Substitutions in an antibody Fv against a Vibrio DUF4116 domain-containing protein

The surface covered by this antibody Fv was a largely helical face of a DUF4116 domain-containing protein from Vibrio. It offered an acidic patch, a stretch of aromatic and aliphatic side chains around a histidine, and a basic edge beside the C-terminal loop. All structures and binding effects described here came from computation, and none was measured.

Target sequence, possibly one domain of the protein: MYRILPKCLLNQWHYEKLIKLNGVFLKWIPQEMKNYDLCFDALSSDGTLLKYVPNELIDKPMCYEALCRNNNARACVPDSLWDAHCERIIAKKLNGYHCSYI

Starting Fv: VH: QVQLQESGPGLVKPSETLSLTCTVSGFSIRRNIWSWIRQPPGKGLEWIGYILSSGGTSFHSPLKSRVTISVDTSKNQFSLKLSSVTAADTAVYYCAKERIGYSDSSSAGSAFDYWGQGTLVTVSS VL: DIQMTQSPSSLSASVGDRVTITCRASENINKYLAWYQQKQGKAPKLLLYAASNLEDGVPSRFSGSGSGTDYTLTISSLQPEDFATYFCQHNGGSSWTFGQGTKLEIK

Structure prediction before any mutation:
């Protein structure tokens, strides 16, 4: 199977595997190889990894994921994407509300 | 081309669990927030709760103790479970997509731009 | 929870009439308000968001205004396809509530 896959697909498969082991690897993945799903998956390890996501990929759902995982991701959320959902997520975590599981 | 479609049993016995699934097509479930909303026959709309694709949820306070919402990103689906149902839970149930500001200001709030067709769930012995 | 009260609960009007429906919130909702049209047997359709912004594909005869606690939906010249039930929705804060609806009937 691996012999018939293009190199770019094999590289993508390797990056996906690395991110599933630990999202911190996002830091060292080349910018051109970062796609939406890869970056989104990385945030499950730590929401502050949002700082390593290419700006053009950051959208509101990704910010919500980051905040749900770690309140400190607040510093990484672009001002233009900050909204009422972001506020609710922060308030819920501070009041013992949980983003349940993974 | 975004489409949402509810599925599940149309009849549920009192004290049992109502279970519905929303299948999303034409849009990635990761890229939005998803809600369940219900409407008792001849009455108004009641928001039940939402889910983020990460599994984070928020529920309408009176229903919170009975509601579970879950997401399956591999199937592009999200689901509702409402436990311990009574006749008061008879309603048309809608799944809905939140209008997130792809082209508008961050102050747009949580309006619902796409809805499923709705499915009637009757609670009866 | 924020209570949303619509007025009137129903009204009769003729094609060509100007129609105004109001929605009052129990506290300041800062224009976090949407309007929906629901025809019988169908899902609601979003008309306006953020109190006054027209959703794509909605006719320009629909408009919204208001601030604080008081909001209005206006249909400038009623068309046959506009006979439906209209709902407002508060969509800021932590819990979202709908008004009880306004049924618009043909006279």
């Amino acid at each position: 199977m691996y012999r018939i896959l293009p190199k770019c697909l094999l590289n993508q498969w390797h990056y996906e595997k690395l991110i599933k082991l630990n999202g911190v690897f996002l830091k060292w993945i080349p910018q051109e190889m970062k796609n939406y799903d890869l970056c989104f998956d990385a945030l499950s390890s730590d929401g502050t990894l949002l700082k390593y996501v290419p700006n053009e990929l950051i959208d509101k759902p990704m910010c919500y994921e980051a905040l749900c995982r770690n309140n400190n991701a607040r510093a990484c959320v672009p001002d233009s994407l900050w909204d009422a959902h972001c506020e609710r997520i922060i308030a819920k975590k501070l009041n013992g509300y949980h983003c349940s599981y993974i | 081309q975004v489409q949402l479609q509810e599925s599940g049993p149309g009849l549920v016995k009192p004290s049992e669990t109502l279970s519905l699934t929303c299948t999303v097509s034409g849009f990635s479930i990761r890229r939005n927030i998803w809600s369940w909303i219900r409407q008792p026959p001849g009455k108004g709309l009641e928001w039940i709760g939402y889910i983020l694709s990460s599994g984070g949820t928020s529920f309408h306070s009176p229903l919170k103790s009975r509601v579970t919402i879950s997401v399956d990103t591999s199937k592009n689906q999200f689901s509702l479970k409402l436990s311990s149902v009574t006749a008061a839970d008879t309603a048309v149930y809608y799944c809905a997509k939140e209008r997130i500001g792809y082209s508008d200001s961050s102050s747009a709030g949580s309006a619902f731009d796409y809805w499923g067709q709705g499915t009637l769930v009757t609670v009866s012995s | 929870d924020i209570q949303m009260t619509q007025s009137p609960s129903s009204l009769s009007a003729s094609v060509g009439d100007r129609v105004t429906i109001t929605c009052r919130a129990s506290e300041n909702i800062n224009k976090y308000l949407a309007w929906y049209q629901q025809k019988q047997g169908k899902a609601p359709k979003l008309l306006l968001y953020a109190a006054s912004n027209l959703e794509d594909g909605v006719p320009s005869r629909f408009s919204g205004s208001g601030s604080g606690t008081d909001y209005t939906l206006t249909i400038s010249s009623l068309q046959p396809e506009d006979f439906a039930t209209y709902f407002c929705q508060h969509n800021g804060g932590s819990s979202w509530t709908f008004g009880q609806g306004t049924k618009l009937e043909i006279k």

Residues were numbered sequentially along each chain, without an antibody numbering scheme. Antibody residues are called heavy or light. Each candidate was built on, and compared with, the best design so far, called the reference.

1. Heavy Thr57→Val changed a CDR-H2 residue whose backbone hydrogen-bonded to target Tyr97. The substitution was predicted to be neutral and was not kept. Valine only grazed Tyr97, while at target Arg88 a backbone hydrogen bond from light Asn91 appeared and contact with light Ser94 disappeared. These small changes may have cancelled out.

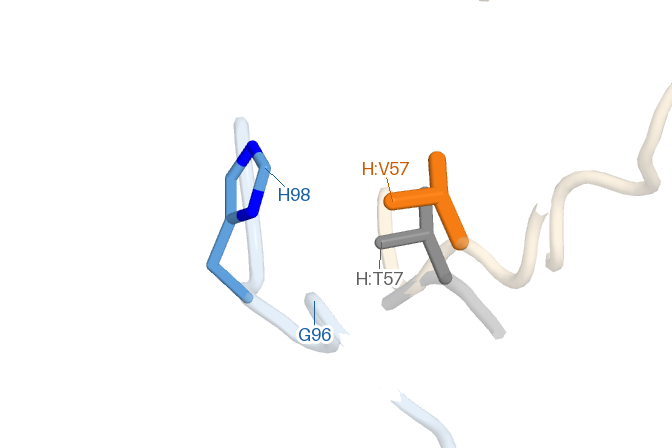
Heavy Thr57→Val near target Gly96 and His98, with the old side chain gray, the new one orange and target residues blue. Each close-up shows one of several predicted models, with close polar atoms joined by dashes; the text goes by what most predictions agree on, which may be fewer bonds.

2. Heavy Ile33→Val shortened a CDR-H1 side chain that rested against target Tyr64 and His85. Predicted binding was improved, and this became the reference. Valine kept both partners, although heavy Ser110 lost its hydrogen bond to His85 and light Ser94 lost touch with target Arg88. The smaller side chain may have fitted more comfortably, but the contacts did not explain the gain.

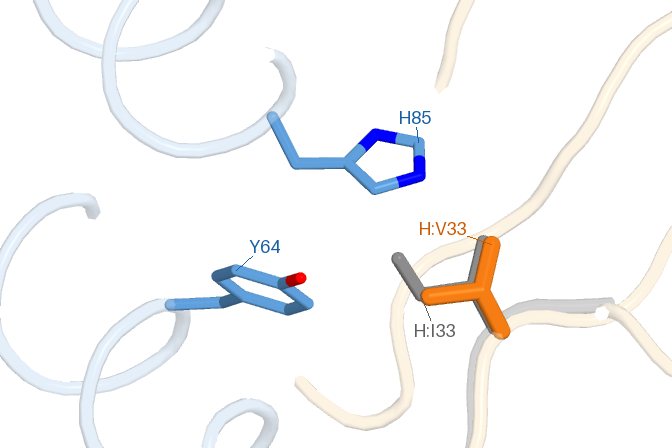
Heavy Ile33→Val with target Tyr64 and His85.

3. Light Trp96→Tyr replaced the CDR-L3 ring lying against target His85. This candidate was expected to be a weaker binder and was dropped. Tyrosine hydrogen-bonded to target His85 and Arg88, and the backbone of light Asn91 also bonded to Arg88, but heavy Ile100 lost contact with target Lys60. In this setting, the added polar contacts apparently did not make up for the altered packing.

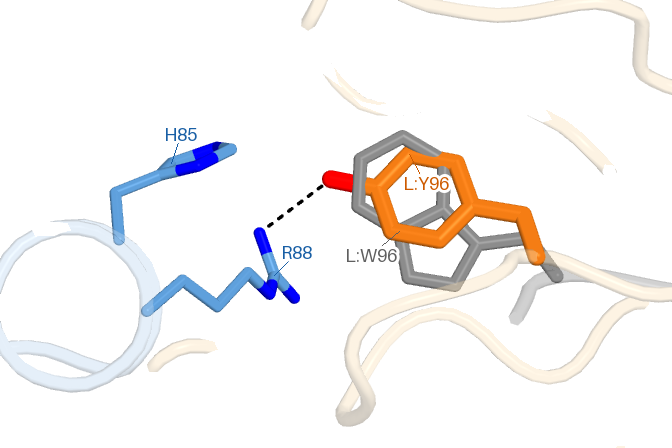
Light Trp96→Tyr with target His85 and Arg88.

4. Heavy Ser53→Phe was paired with light Gly93→Lys. The CDR-H2 serine had only brushed target Phe40 and Pro61, and the CDR-L3 glycine had made a backbone hydrogen bond to target Arg88. The modelled interaction got much weaker, so neither was retained. Phenylalanine settled against Phe40, and lysine formed a salt bridge with target Glu87 in place of the bond to Arg88. These attractive-looking contacts did not account for the loss, and either enlargement could have strained its loop.

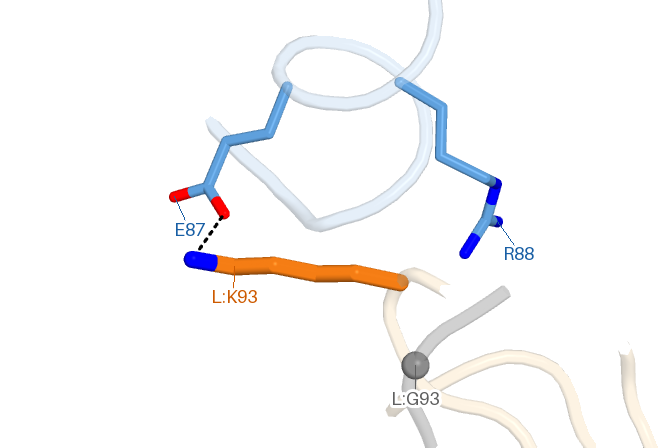
Light Gly93→Lys with target Glu87 and Arg88.

5. Heavy Tyr102→Ser and heavy Ser110→Arg altered CDR-H3 residues that lay at the fringes of target Lys60 and His85, respectively. The pair was predicted to be strongly deleterious and was discarded. No reliable binding arrangement emerged. A long, positive side chain near target His85 and Arg88 could have caused crowding and repulsion, though its effect was not separated from removal of the tyrosine.

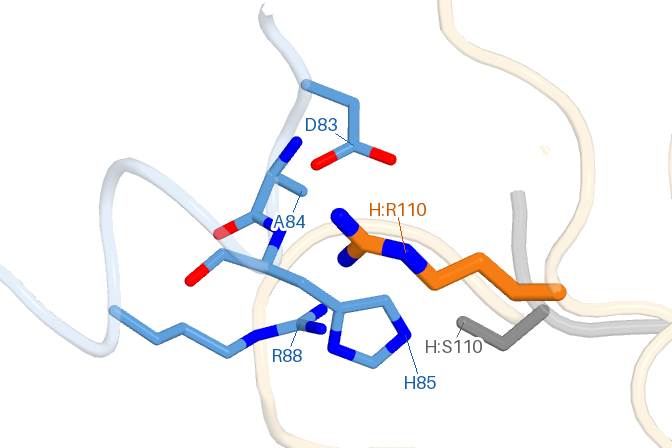
Heavy Ser110→Arg overlaid on the reference pose, with target Asp83, Ala84, His85 and Arg88.

6. Heavy Leu52→Val came with heavy Ser53→Asn in CDR-H2. The leucine had nestled against target Tyr64 and Ile89, while the serine skimmed target Phe40 and Pro61. Predicted binding was greatly reduced, and the reference stood. The Fv shifted on the target: valine reached Tyr64 but no longer Ile89, asparagine leaned on Phe40, and heavy Ile100 left target Lys60. Lost hydrophobic reach was a plausible cause, but so was enlarging heavy Ser53, a feature shared with candidate 4.

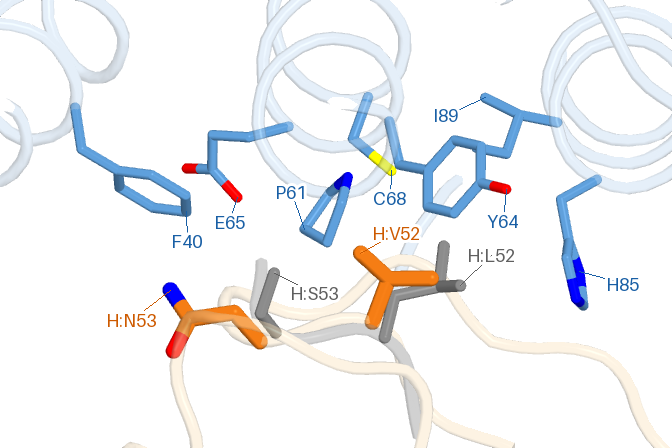
Heavy Leu52→Val and Ser53→Asn with target Phe40, Pro61, Tyr64, Glu65, His85 and Ile89.

7. Heavy Tyr50→His changed a CDR-H2 residue that both lay against target His85 and hydrogen-bonded to it. This was expected to reduce affinity sharply and was not adopted. The complex could not be modelled with confidence. Histidine is shorter and more polar, so it probably could not supply both the ring contact and a well-placed hydrogen bond.

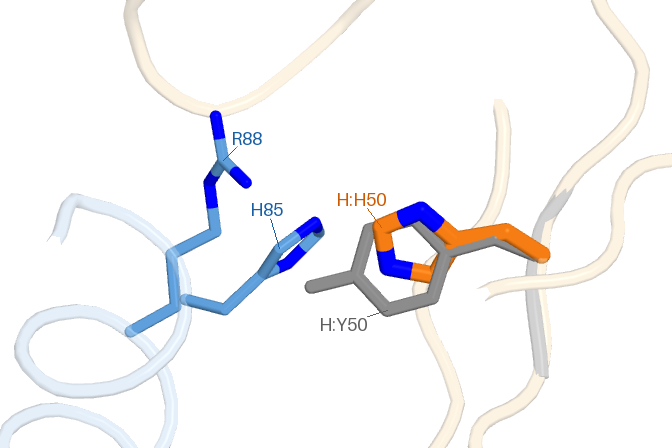
Heavy Tyr50→His overlaid on the reference pose, with target His85 and Arg88.

8. Heavy Tyr102→Thr and heavy Ser103→Gly trimmed CDR-H3 residues that had only glancing contact with target Lys60 and Ser80, respectively. Predicted binding was essentially unchanged, and the reference stayed. Threonine found no steady partner, and glycine remained marginally near Ser80. This part of the loop seemed to contribute little, which made heavy Arg110 the likelier, though unproven, problem in candidate 5.

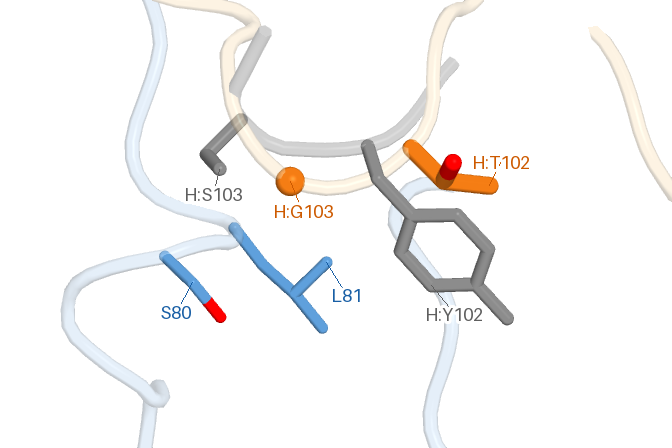
Heavy Tyr102→Thr and Ser103→Gly with target Ser80 and Leu81.

9. Heavy Ser58→Asp put a negative charge at a CDR-H2 position that had no steady target contact in the reference, although it had hydrogen-bonded to target Lys92 in the starting design. The substitution was expected to enhance affinity and was carried forward. Aspartate lay against Lys92 and formed a salt bridge with it. With target Arg88 also nearby, charge complementarity likely turned an intermittent contact into a dependable one.

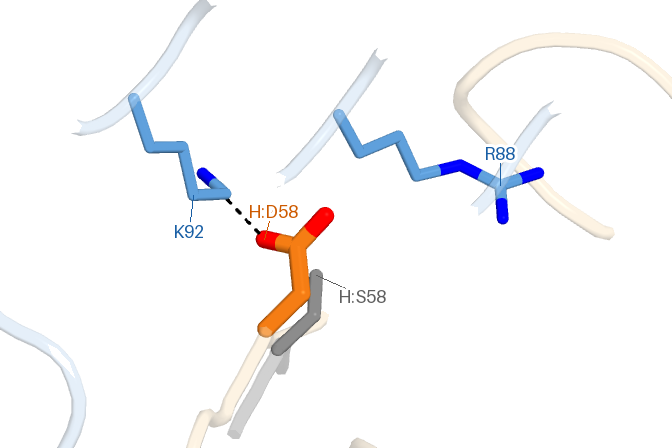
Heavy Ser58→Asp with target Arg88 and Lys92.

10. Heavy Arg30→Thr replaced a CDR-H1 residue that formed salt bridges with target Asp37 and Asp41 and lay along target Tyr36 and Phe40. The candidate was expected to be a far weaker binder and was set aside. Its position on the target could not be predicted reliably. Short, uncharged threonine presumably could neither pair with the acidic patch nor cover the neighbouring rings, suggesting that the arginine was an anchor.

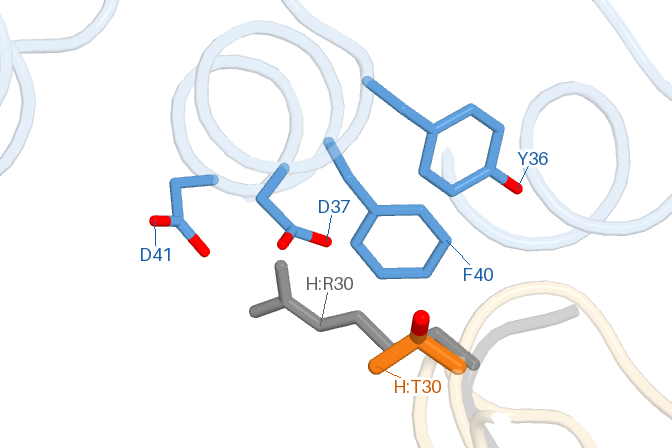
Heavy Arg30→Thr overlaid on the reference pose, with target Tyr36, Asp37, Phe40 and Asp41.

11. Heavy Leu52→Phe and heavy Gly56→Phe added aromatic rings to CDR-H2. The leucine had contacted target Tyr64 and Ile89, whereas the glycine had scarcely reached target Cys99 and Ser100. The modelled interaction got stronger, and both substitutions entered the reference. Heavy Phe52 kept the leucine's partners and added target His85, while heavy Phe56 fitted among target Cys68, Arg88, Ile89, Lys92, Tyr97 and Cys99. The backbones of heavy Ser54 and Thr57 gained hydrogen bonds to target Arg69 and Tyr97, respectively, though heavy Tyr50 and light Gly93 lost contacts with Arg88. Burying more nonpolar surface probably drove the gain, but neither ring was tested alone.

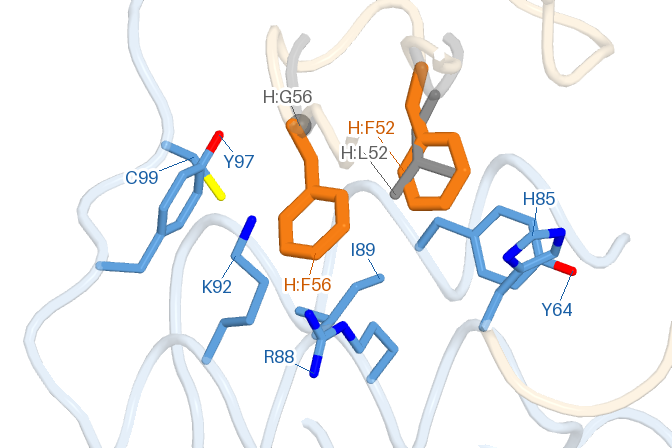
Heavy Leu52→Phe and Gly56→Phe with target Tyr64, His85, Arg88, Ile89, Lys92, Tyr97 and Cys99.

12. Light Asn53→Ser, at a CDR-L2 position without steady target contact, was combined with light Trp96→Tyr, at the ring touching target His85. Together they were predicted to be neutral and were not kept. Serine likewise stayed clear of the target, and tyrosine made only faint contact with His85. The remodelled CDR-H2 may have left the interface less reliant on the tryptophan than in candidate 3.

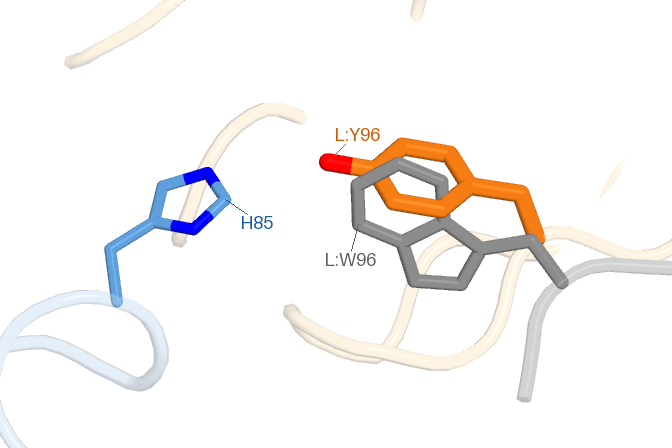
Light Trp96→Tyr with target His85.

13. Heavy Phe56→Trp was made together with heavy Glu98→Gln. The phenylalanine had filled the site between the target's helices and C-terminal loop, and the CDR-H3 glutamate had touched and hydrogen-bonded to target His85. Predicted binding was severely reduced, and both were rejected. No trustworthy pose was found. Tryptophan may have been too large for the site, or neutral glutamine may have been a poorer partner for the histidine; the two effects could not be told apart.

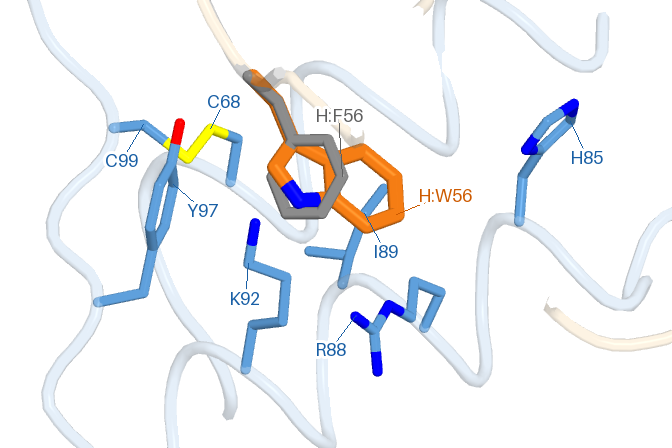
Heavy Phe56→Trp overlaid on the reference pose, with target Cys68, His85, Arg88, Ile89, Lys92, Tyr97 and Cys99.

14. Heavy Gly55→Thr added a side chain where the CDR-H2 backbone hydrogen-bonded to target Tyr97. It was predicted to be deleterious and went no further. Threonine touched target Ser100 and Tyr101, but the backbone bond was gone. Despite new hydrogen bonds elsewhere, heavy Phe52 also lost contact with target His85, and heavy Ser54 with target Glu65 and Cys68. Glycine probably allowed a loop shape that a branched residue disturbed.

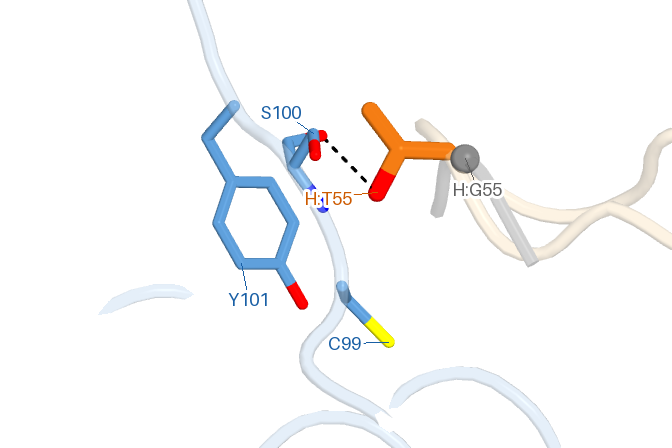
Heavy Gly55→Thr with target Cys99, Ser100 and Tyr101.

15. Heavy Arg31→Ser in CDR-H1 accompanied heavy Ser54→Asn in CDR-H2. The arginine had rested on target Tyr36, and the serine had sat against target Glu65 and Cys68 with its backbone bonded to target Arg69. The pair was expected to reduce affinity substantially and was not retained. The new serine hardly reached Tyr36. Asparagine hydrogen-bonded to Glu65 but gave up Cys68 and Arg69, and heavy Phe56 lost contact with target Arg88. Reduced coverage of Tyr36, a disturbed CDR-H2, or both could have been responsible.

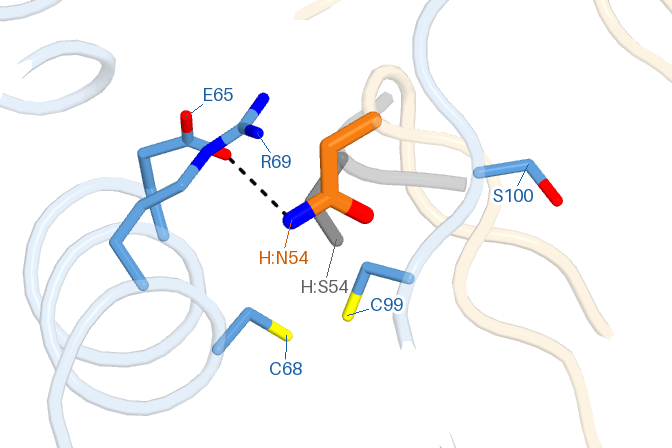
Heavy Ser54→Asn with target Glu65, Cys68, Arg69, Cys99 and Ser100.

16. Light Trp96→Tyr was next made alone, again replacing the ring against target His85. Predicted binding was about the same, so tryptophan stayed. Tyrosine only skimmed His85, as in candidate 12, which suggested that the light Asn53 substitution had not masked anything there. The cost of this exchange seemed to depend on the surrounding interface.

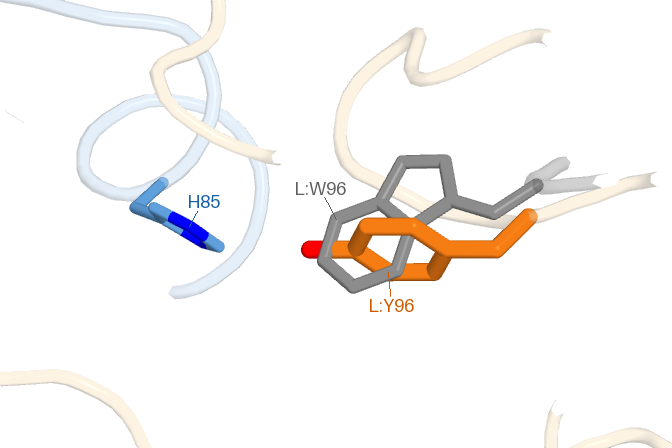
Light Trp96→Tyr beside target His85.

17. Light Ser94→Val changed a CDR-L3 residue in contact with target Arg88. The modelled interaction got neither stronger nor weaker to any clear degree, and the reference was retained. Valine made only slight contact with Arg88, so this position was probably peripheral.

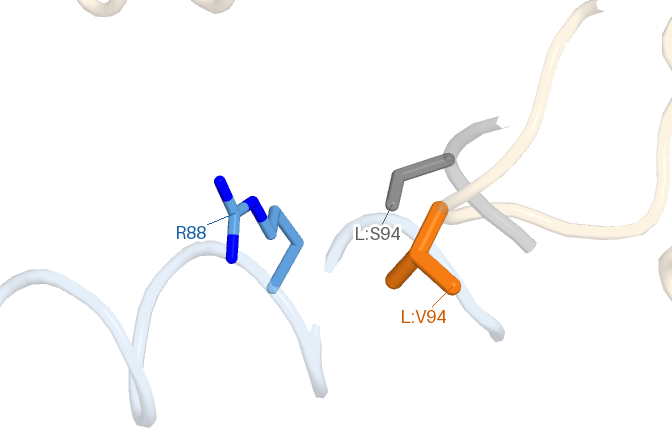
Light Ser94→Val with target Arg88.

The best design overall was candidate 11, which carried heavy Ile33→Val, Leu52→Phe, Gly56→Phe and Ser58→Asp with the original light chain. Its interface was modelled with confidence, and it was expected to be a much stronger binder than the starting Fv.

Final Fv: VH: QVQLQESGPGLVKPSETLSLTCTVSGFSIRRNVWSWIRQPPGKGLEWIGYIFSSGFTDFHSPLKSRVTISVDTSKNQFSLKLSSVTAADTAVYYCAKERIGYSDSSSAGSAFDYWGQGTLVTVSS VL: DIQMTQSPSSLSASVGDRVTITCRASENINKYLAWYQQKQGKAPKLLLYAASNLEDGVPSRFSGSGSGTDYTLTISSLQPEDFATYFCQHNGGSSWTFGQGTKLEIK

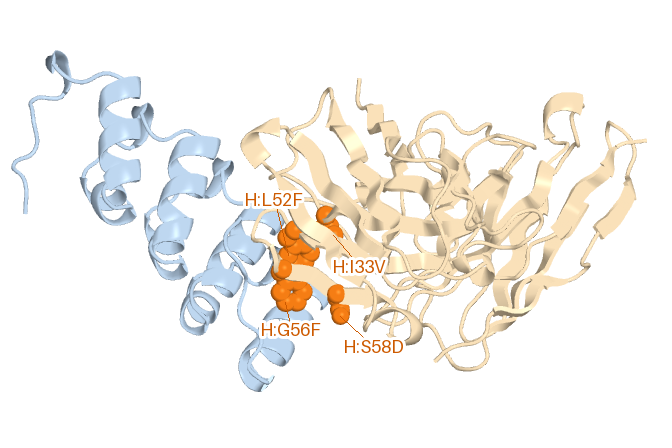
The final complex, with the target pale blue, the Fv pale orange and the side chains that differ from the start as orange spheres.

The predictions favored a binder that matched the charges at both ends of this surface: arginine at heavy 30 for target Asp37 and Asp41, and aspartate at heavy 58, which in the final model formed salt bridges with target Arg88 and Lys92. Between them, target Tyr64, His85 and Ile89 were best served by a compact valine at heavy 33 and a hydrogen-bonding tyrosine at heavy 50, with heavy Glu98 also bonding to His85. Phenylalanines at heavy 52 and 56 were favored as a pair, extending the nonpolar contact to target Cys68, Tyr97 and Cys99, with glycine kept at heavy 55.

The predictions argued against shortening heavy Arg30 or Tyr50 and against a branched residue at heavy 55. On less certain evidence from paired substitutions, they also disfavored enlarging heavy Ser53, Ser54, Phe56, Ser110 or light Gly93, shrinking heavy Arg31 or the residue at heavy 52, and neutralizing heavy Glu98. Heavy 57, 102 and 103 and light 53 and 94 tolerated the changes described without gain, as did light 96 in the final background. A new hydrogen bond or salt bridge was not enough to improve predicted binding when it came at the expense of the existing fit.